# Changing an antibody Fv against tautomerase PptA

The target was tautomerase PptA from Eubacteriales, possibly a single domain of it.

Target sequence: MKLDCQRREIMPHVEIKCFPGRTEEQKQICAEKLTEVVAETLGCRISSVSIAIREIAEEDWKTEVWDREIVPAGENLYKKPGYSYE

Starting Fv, numbered sequentially along each chain: VH: QVQLTESGPGLVAPSQSLSITCTVSGFGYDILGVHWVRQPPGKGLEWLVVIMLLGNKHYNSALKSRLSISKDNSKSQVFLKMNSLQTDDTAMYYCARGPAMGYWGQGTTLTVSS VL: DIELTQSPATLSVTPGDSVSLSCRASQSEDGEFHWYQQKSHESPRLLIKYISILESGIPSRFSGSGSGTDFTLSINSVETEDFGMYFCQQEPFFTGTFGGGTKLEIK

This is the structural model for those sequences.
């Protein structure tokens, strides 16, 4: 039996940026579900996953997220948004 | 709060199958990783199986050939089946929510006897 | 497969004593180690998760430590409600293994 072929750690960190307005309960549930999805699909231990949730004001979204992270991601953007600032 | 409740047959004859249900209730929760754990009278805990959010399953390797697990998210229920029961399968059967099992049901007793 | 050896099997103490319960794993699995309490006729209760993180609602007299294959649950000044069974668990990659348990009983 091959028991340890998937034991190499990959240490996933997920940061969600979103507008304000979510409750702490919503954030906690989101983090718990994402942890299982990430660990299972990327093949790591639950304890290796970290989830952070940062609120970004709507007026700062273009400069802090769109321009800084989404556009520059290029081929690393595995899911594209359905909006743009054009 | 999350609550788990096991229901099962209580008494089963040797060589038959166990079928037990874990019902998960509580505000705001889907079925996240649900584990089955058993405890023979006067003995320790034995982990059996887990079914994860996305439906993937992981088994105690010693018991895998006799175990199956499934779930129905619309009813918030997890189903455990164990085949070829023998008297040493007599135990309290718990469902628990993990990882790190912070929520446990009260357990349901299975007695395997003729 | 991972085996967990708990020692001692039984620990007899007087309320107010401080105690340590030992768990040794056959393999090292960083961050996947938990402690549970089970009182008579009750379901297990999570005390410590991921070696040293105290579960919400658990008194601060409980603490966990360890690394590699050697892990310890400590109870500072045992109270009468603390008597019962204690189990360690290692849970790598969604599977779980429990130790055989330590019974904490009144001397």
């Amino acid at each position: 039996m091959k028991l340890d072929c998937q034991r190499r750690e990959i240490m996933p960190h997920v940061e969600i940026k979103c507008f304000p307005g979510r409750t702490e309960e919503q954030k906690q549930i989101c983090a718990e579900k994402l942890t299982e999805v990430v660990a299972e699909t990327l093949g790591c231990r639950i304890s290796s996953v970290s989830i952070a949730i940062r609120e970004i004001a709507e007026e700062d979204w273009k400069t802090e997220v769109w321009d800084r992270e989404i556009v520059p991601a290029g081929e690393n953007l595995y899911k594209k948004p359905g909006y743009s600032y054009e | 709060q999350v609550q788990l409740t096991e229901s099962g047959p209580g008494l089963v004859a040797p060589s038959q199958s166990l079928s037990i249900t874990c019902t998960v209730s509580g505000f705001g929760y889907d079925i996240l990783g649900v584990h089955w754990v058993r405890q023979p009278p006067g003995k320790g805990l034995e982990w059996l199986v887990v079914i994860m959010l996305l439906g993937n399953k992981h088994y105690n390797s010693a018991l895998k050939s006799r175990l199956s697990i499934s779930k129905d998210n619309s009813k918030s229920q997890v189903f455990l089946k164990m085949n070829s029961l023998q008297t040493d399968d007599t135990a309290m059967y718990y469902c628990a929510r993990g990882p790190a099992m912070g929520y446990w049901g009260q357990g349901t007793t299975l007695t395997v006897s003729s | 497969d991972i085996e967990l050896t708990q020692s001692p099997a039984t620990l007899s103490v007087t309320p107010g004593d401080s105690v340590s319960l030992s768990c040794r794993a056959s393999q090292s699995e960083d961050g996947e180690f938990h402690w549970y309490q089970q009182k008579s006729h009750e379901s297990p209760r999570l005390l410590i998760k991921y070696i040293s993180i105290l579960e919400s609602g658990i008194p601060s007299r409980f603490s966990g430590s360890g690394s590699g294959t050697d892990f310890t649950l400590s109870i500072n000044s045992v109270e009468t409600e603390d008597f019962g069974m204690y189990f360690c668990q290692q849970e790598p990659f969604f599977t779980g293994t429990f130790g055989g348990g330590t019974k904490l009983e009144i001397k």

Every structure and binding outcome here was predicted computationally, and none was measured.

## 1. VH 29, 53, 56 and VL 30

The first variant had asparagine in place of VH Tyr29, lysine in place of VH Leu53, histidine in place of VH Asn56 and tyrosine in place of VL Asp30. Computed binding went down. No reliable pose emerged, so the cause is uncertain. VH Leu53 had packed against the target's Lys33, where another lysine might be repelled, and VH Asn56 had hydrogen-bonded to its Glu40.

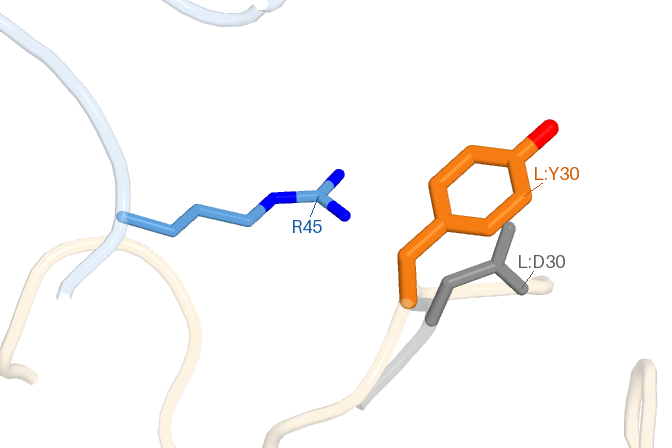
Tyrosine (orange) in place of VL Asp30 (gray) near the target's Arg45 (blue), overlaid on the earlier pose. Each close-up shows one of several predicted models, with close polar atoms joined by dashes; only those that persist from model to model count as bonds in the text.

## 2. VL 32 and 93

With glutamine in place of VL Glu32 and tyrosine in place of VL Phe93, the variant was inferior by the score and could not be placed confidently. VL Glu32 had lain against the target's Arg45 and hydrogen-bonded to its Ser47. Glutamine removed a negative charge beside that arginine, a possible cost.

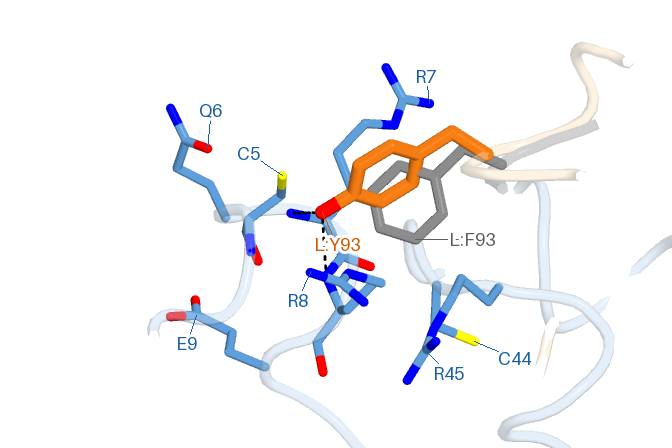
Tyrosine in place of VL Phe93, with the target's Arg7, Glu9, Cys44 and Arg45.

## 3. VH 32, 54 and VL 93, 94

This variant combined tyrosine in place of VH Leu32, phenylalanine in place of VH Leu54, leucine in place of VL Phe93 and aspartate in place of VL Phe94. Computed binding fell, and the pose was uncertain. VL Phe94 had covered the target's Ala39, Glu40 and Ile46. Two nonpolar residues and an acid make poor neighbours for aspartate, though the other changes may have mattered too.

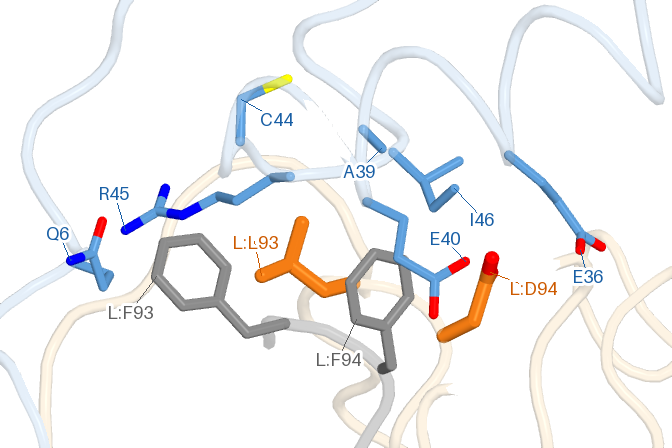
Leucine in place of VL Phe93 and aspartate in place of VL Phe94, overlaid on the earlier pose near the target's Ala39, Glu40, Arg45 and Ile46.

## 4. VH 29 and VL 93

Phenylalanine in place of VH Tyr29, with tyrosine in place of VL Phe93, left computed binding about level. VH 29 lost a marginal contact, while VH Phe27 picked up the target's Ile29. VL Tyr93 traded packing on the target's Arg7 for a hydrogen bond to its Glu9. Since tyrosine was tolerated here, glutamine became the likelier problem in variant 2.

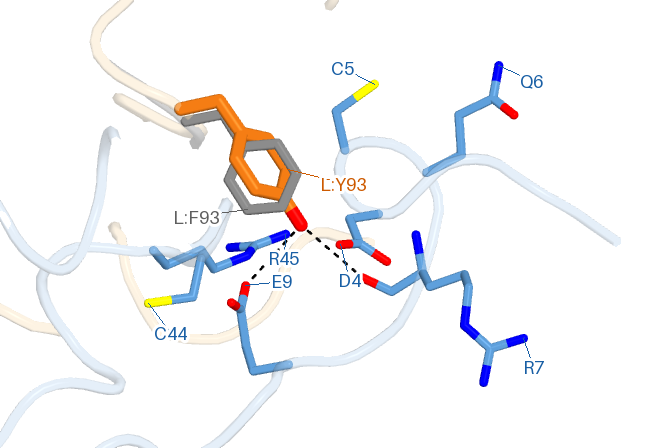
Tyrosine in place of VL Phe93, among the target's Arg7, Glu9, Cys44 and Arg45.

## 5. VH 33

Methionine in place of VH Gly33 was superior by the score and became the incumbent. Glycine had offered only a backbone hydrogen bond to the target's Glu36. Methionine kept that bond and added packing on both Glu36 and the target's Ile46. Its flexible, nonpolar side chain probably filled spare room, outweighing contacts lost by VH Met52 and VL Phe94.

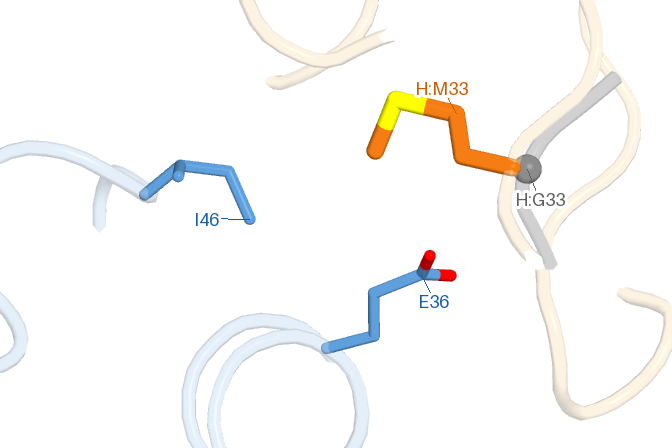
Methionine in place of VH Gly33, beside the target's Glu36 and Ile46.

## 6. VH 29 and VL 30, 50

Next came arginine in place of VH Tyr29, asparagine in place of VL Asp30 and aspartate in place of VL Tyr50. Computed binding hardly moved, and the incumbent stayed. VH 29 lost its contacts with the target's Ile29 and Glu32, and VL 50 now only grazed its Ser47. VL Asn30 kept the backbone hydrogen bond to the target's Arg45, which needs no side-chain charge. New contacts from VL Glu32 may have offset the losses.

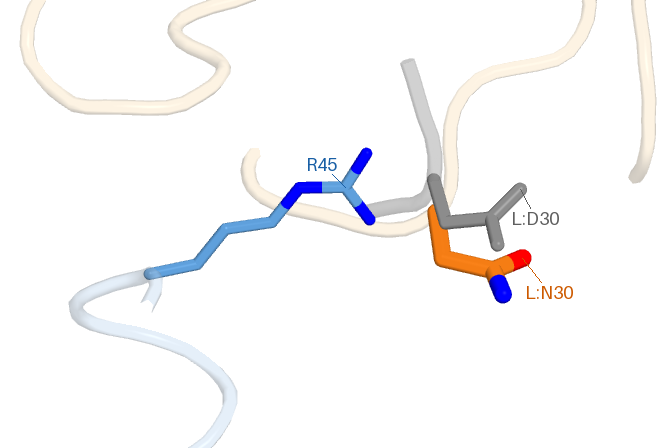
Asparagine in place of VL Asp30, next to the target's Arg45.

## 7. VL 93

On its own, tyrosine in place of VL Phe93 was level with the incumbent by the score and was not kept. The ring stayed on the target's Arg45 but left its Cys44, while a hydrogen bond formed to its Glu9. Such bonds often yield little when water can satisfy the same groups.

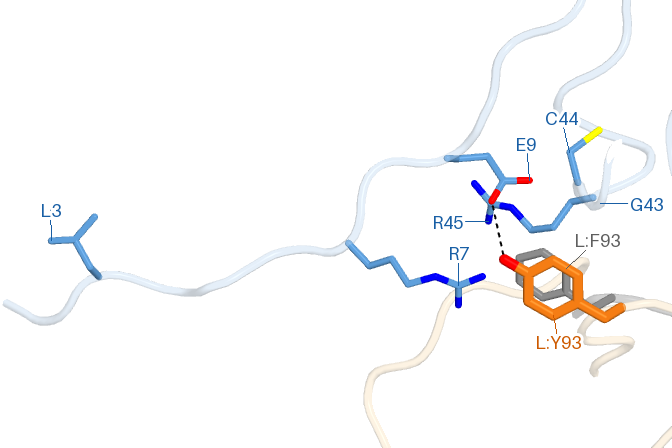
Tyrosine in place of VL Phe93, near the target's Glu9, Cys44 and Arg45.

## 8. VH 32, 99 and VL 32

This variant carried proline in place of VH Leu32, leucine in place of VH Pro99 and aspartate in place of VL Glu32. Computed binding went up sharply, making it the incumbent.

The pose shifted. VH Pro99 had touched only the target's Ile46, whereas leucine also reached its Glu32 and Thr35. VH Pro32 retained just the target's Lys33 from three earlier partners. The shorter VL Asp32 kept a negative charge beside the target's Arg45 and engaged both the backbone and side chain of its Ser47. The salt bridge to that arginine passed from VL Glu29 to VL Asp30. A closer overall fit is plausible, but no single change can take the credit.

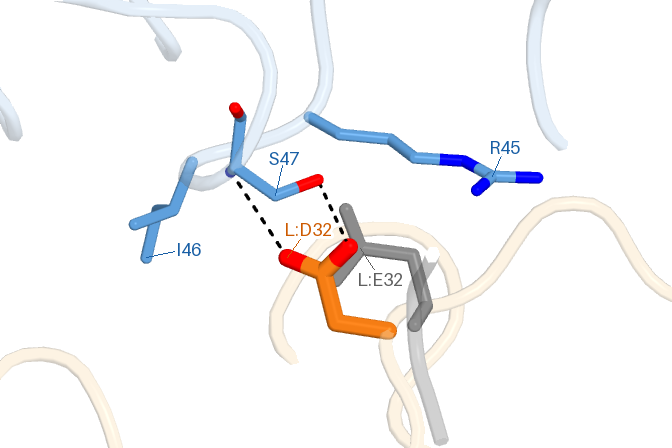
Aspartate in place of VL Glu32, with the target's Arg45, Ile46 and Ser47.

## 9. VH 32 and VL 29, 30, 93

Serine in place of VH Pro32, valine in place of VL Glu29, glutamate in place of VL Asp30 and arginine in place of VL Phe93 together proved inferior by the score. Serine only brushed the target's Lys33, where proline had packed. VL Glu30 touched the target's Arg45 without the former salt bridge or hydrogen bond, and VL Val29 and Arg93 found no lasting partners. Losing proline's rigidity may also have loosened the first VH loop.

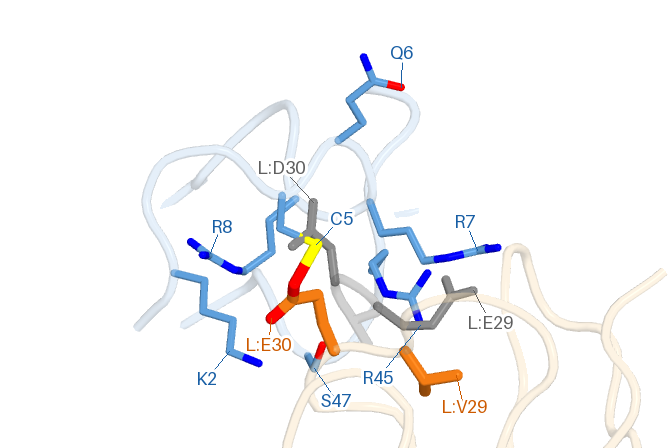
Valine in place of VL Glu29 and glutamate in place of VL Asp30, near the target's Arg7, Arg45 and Ser47.

## 10. VH 27, 56, 99 and VL 95

The changes were glutamate in place of VH Phe27, arginine in place of VH Asn56, tryptophan in place of VH Leu99 and phenylalanine in place of VL Thr95. Computed binding dropped steeply, leaving no dependable pose. Tryptophan may have been too bulky where leucine had met the target's Glu32, Thr35 and Ile46. Glutamate also removed the ring that had packed on the target's Ile29.

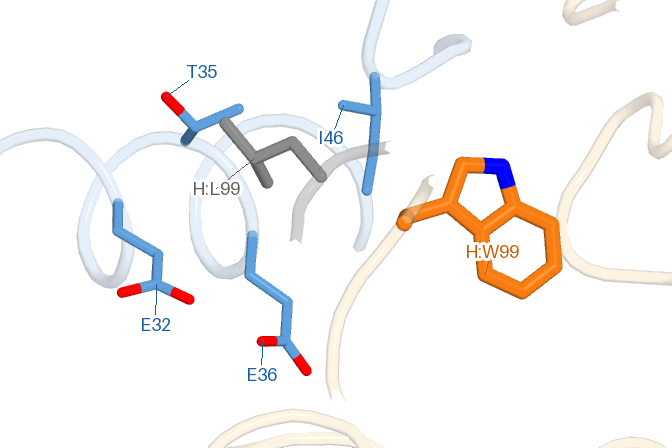
Tryptophan in place of VH Leu99, with the target's Glu32, Thr35, Glu36 and Ile46.

## 11. VH 29 and VL 30

With glycine in place of VH Tyr29 and leucine in place of VL Asp30, computed binding went up, and this variant took over as incumbent. The contacts do not explain why. Glycine scarcely reached the target's Lys33, and leucine gave up both the salt bridge and the hydrogen bond to its Arg45. That bridge was apparently dispensable, so its loss alone seems unlikely to explain variant 9.

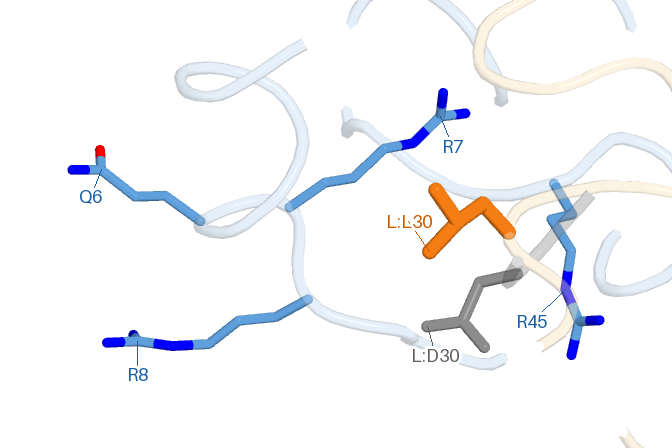
Leucine in place of VL Asp30, near the target's Arg7 and Arg45.

## 12. VH 32, 33 and VL 31

A variant with serine in place of VH Pro32, leucine in place of VH Met33 and valine in place of VL Gly31 was far inferior by the score. Its pose was unresolved. The two VH residues had packed along the target's Glu32, Lys33 and Glu36, where branched leucine might fit less easily than methionine. Serine at VH 32 had now appeared in two setbacks, though never alone.

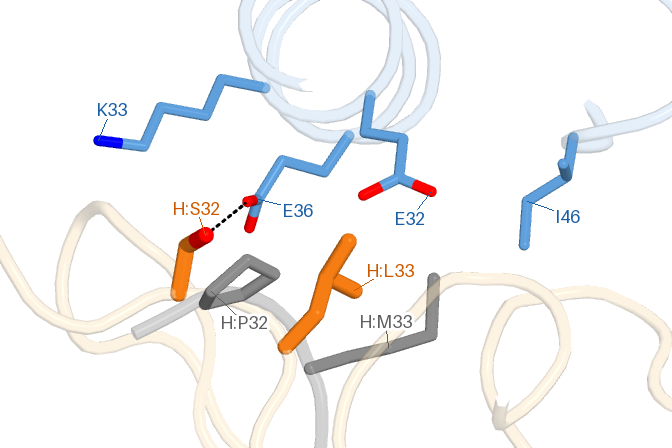
Serine in place of VH Pro32 and leucine in place of VH Met33, by the target's Glu32, Lys33 and Glu36.

## 13. VH 53

Computed binding went down with isoleucine in place of VH Leu53. Both residues packed on the target's Lys33 and Glu36 and made a backbone hydrogen bond to the latter, so the contacts offer no explanation. Isoleucine branches closer to the backbone, which may suit this loop less well.

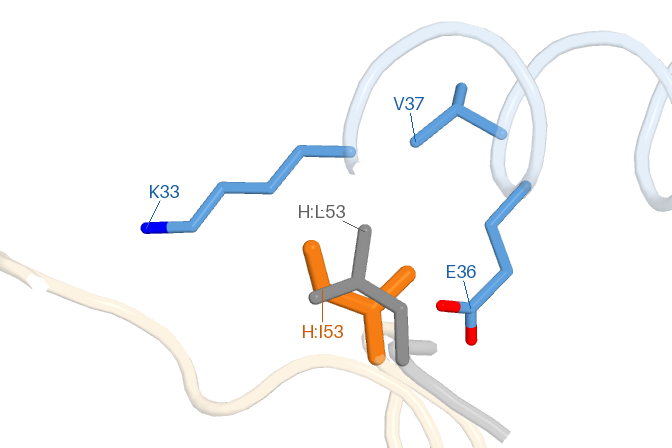
Isoleucine in place of VH Leu53, beside the target's Lys33, Glu36 and Val37.

## 14. VH 27

Tyrosine in place of VH Phe27 roughly tied with the incumbent by the score and was set aside. It stayed on the target's Ile29, added packing on its Lys33 and hydrogen-bonded to its Glu32. VH Pro32 meanwhile lost contact with that lysine, perhaps cancelling the gain.

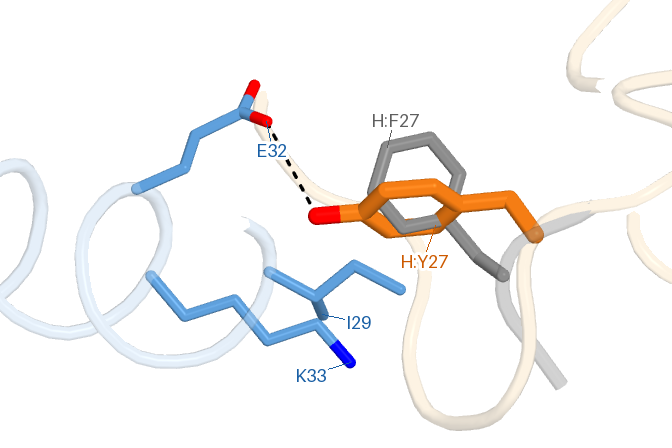
Tyrosine in place of VH Phe27, with the target's Ile29, Glu32 and Lys33.

## 15. VH 27, 52, 102 and VL 93

This variant joined tyrosine in place of VH Phe27, leucine in place of VH Met52, glutamate in place of VH Gly102 and tyrosine in place of VL Phe93. It was superior by the score and became the incumbent.

VH Tyr27 again hydrogen-bonded to the target's Glu32, and the backbone of VH Gln1 gained a bond to its Glu25. VH Leu52 packed on the target's Glu36 and Glu40, as methionine had. VH Glu102 made no lasting contact, and VL Tyr93 made only faint ones. Each tyrosine had been neutral alone, so the gain may have come from the other two changes or from the combination.

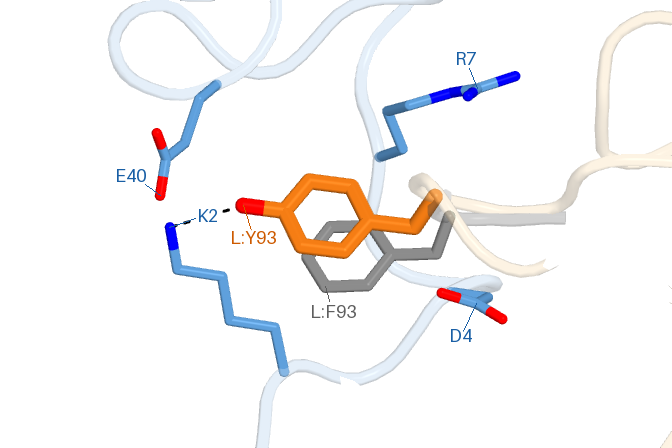
Tyrosine in place of VL Phe93, near the target's Arg7 and Glu40.

## What the predictions favor

Variant 15 was the best overall, with a confidently modelled interface and computed binding far above the starting design's. It carried the changes from variants 5, 8, 11 and 15.

Final Fv: VH: QVQLTESGPGLVAPSQSLSITCTVSGYGGDIPMVHWVRQPPGKGLEWLVVILLLGNKHYNSALKSRLSISKDNSKSQVFLKMNSLQTDDTAMYYCARGLAMEYWGQGTTLTVSS VL: DIELTQSPATLSVTPGDSVSLSCRASQSELGDFHWYQQKSHESPRLLIKYISILESGIPSRFSGSGSGTDFTLSINSVETEDFGMYFCQQEPYFTGTFGGGTKLEIK

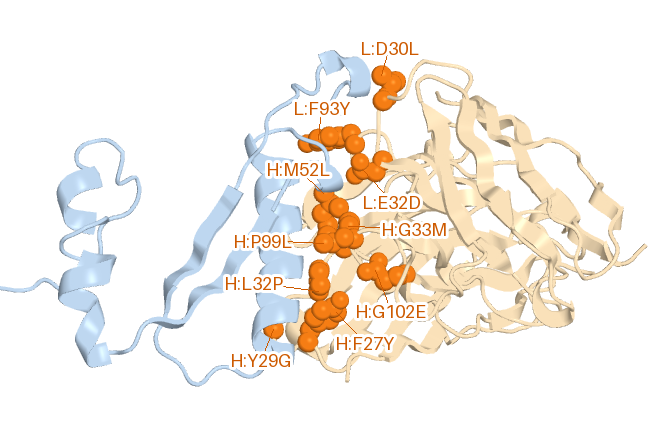
The final complex, with the target pale blue, the binder pale orange and side chains that differ from the start as orange spheres.

The predictions favor nonpolar packing along the target's helical face from Ile29 to Glu40 and on its Ile46. That means methionine at VH 33, the clearest single gain, and leucine rather than isoleucine at VH 53. Support for VH Pro32, Leu52 and Leu99 came only from combinations. Aromatic rings appear to suit VH 27, against the target's Ile29, and VL 94, against its Ala39, Glu40 and Ile46.

Polar contacts complete the modelled interface. The backbones of VH 33 and 53 bond to the target's Glu36, VH Asn56 bonds to its Glu40, and VH Arg97 forms a salt bridge with its Glu32. A short acid at VL 32 suits the target's Arg45 to Ser47 stretch, while VL 30 needs no charge.

The predictions caution against losing the acid at VL 32, placing charges at VH 27, VH 53 or VL 94, using serine at VH 32 or crowding VH 99, although each was tried only alongside other changes. An extra peripheral hydrogen bond, by itself, left computed binding about where it was.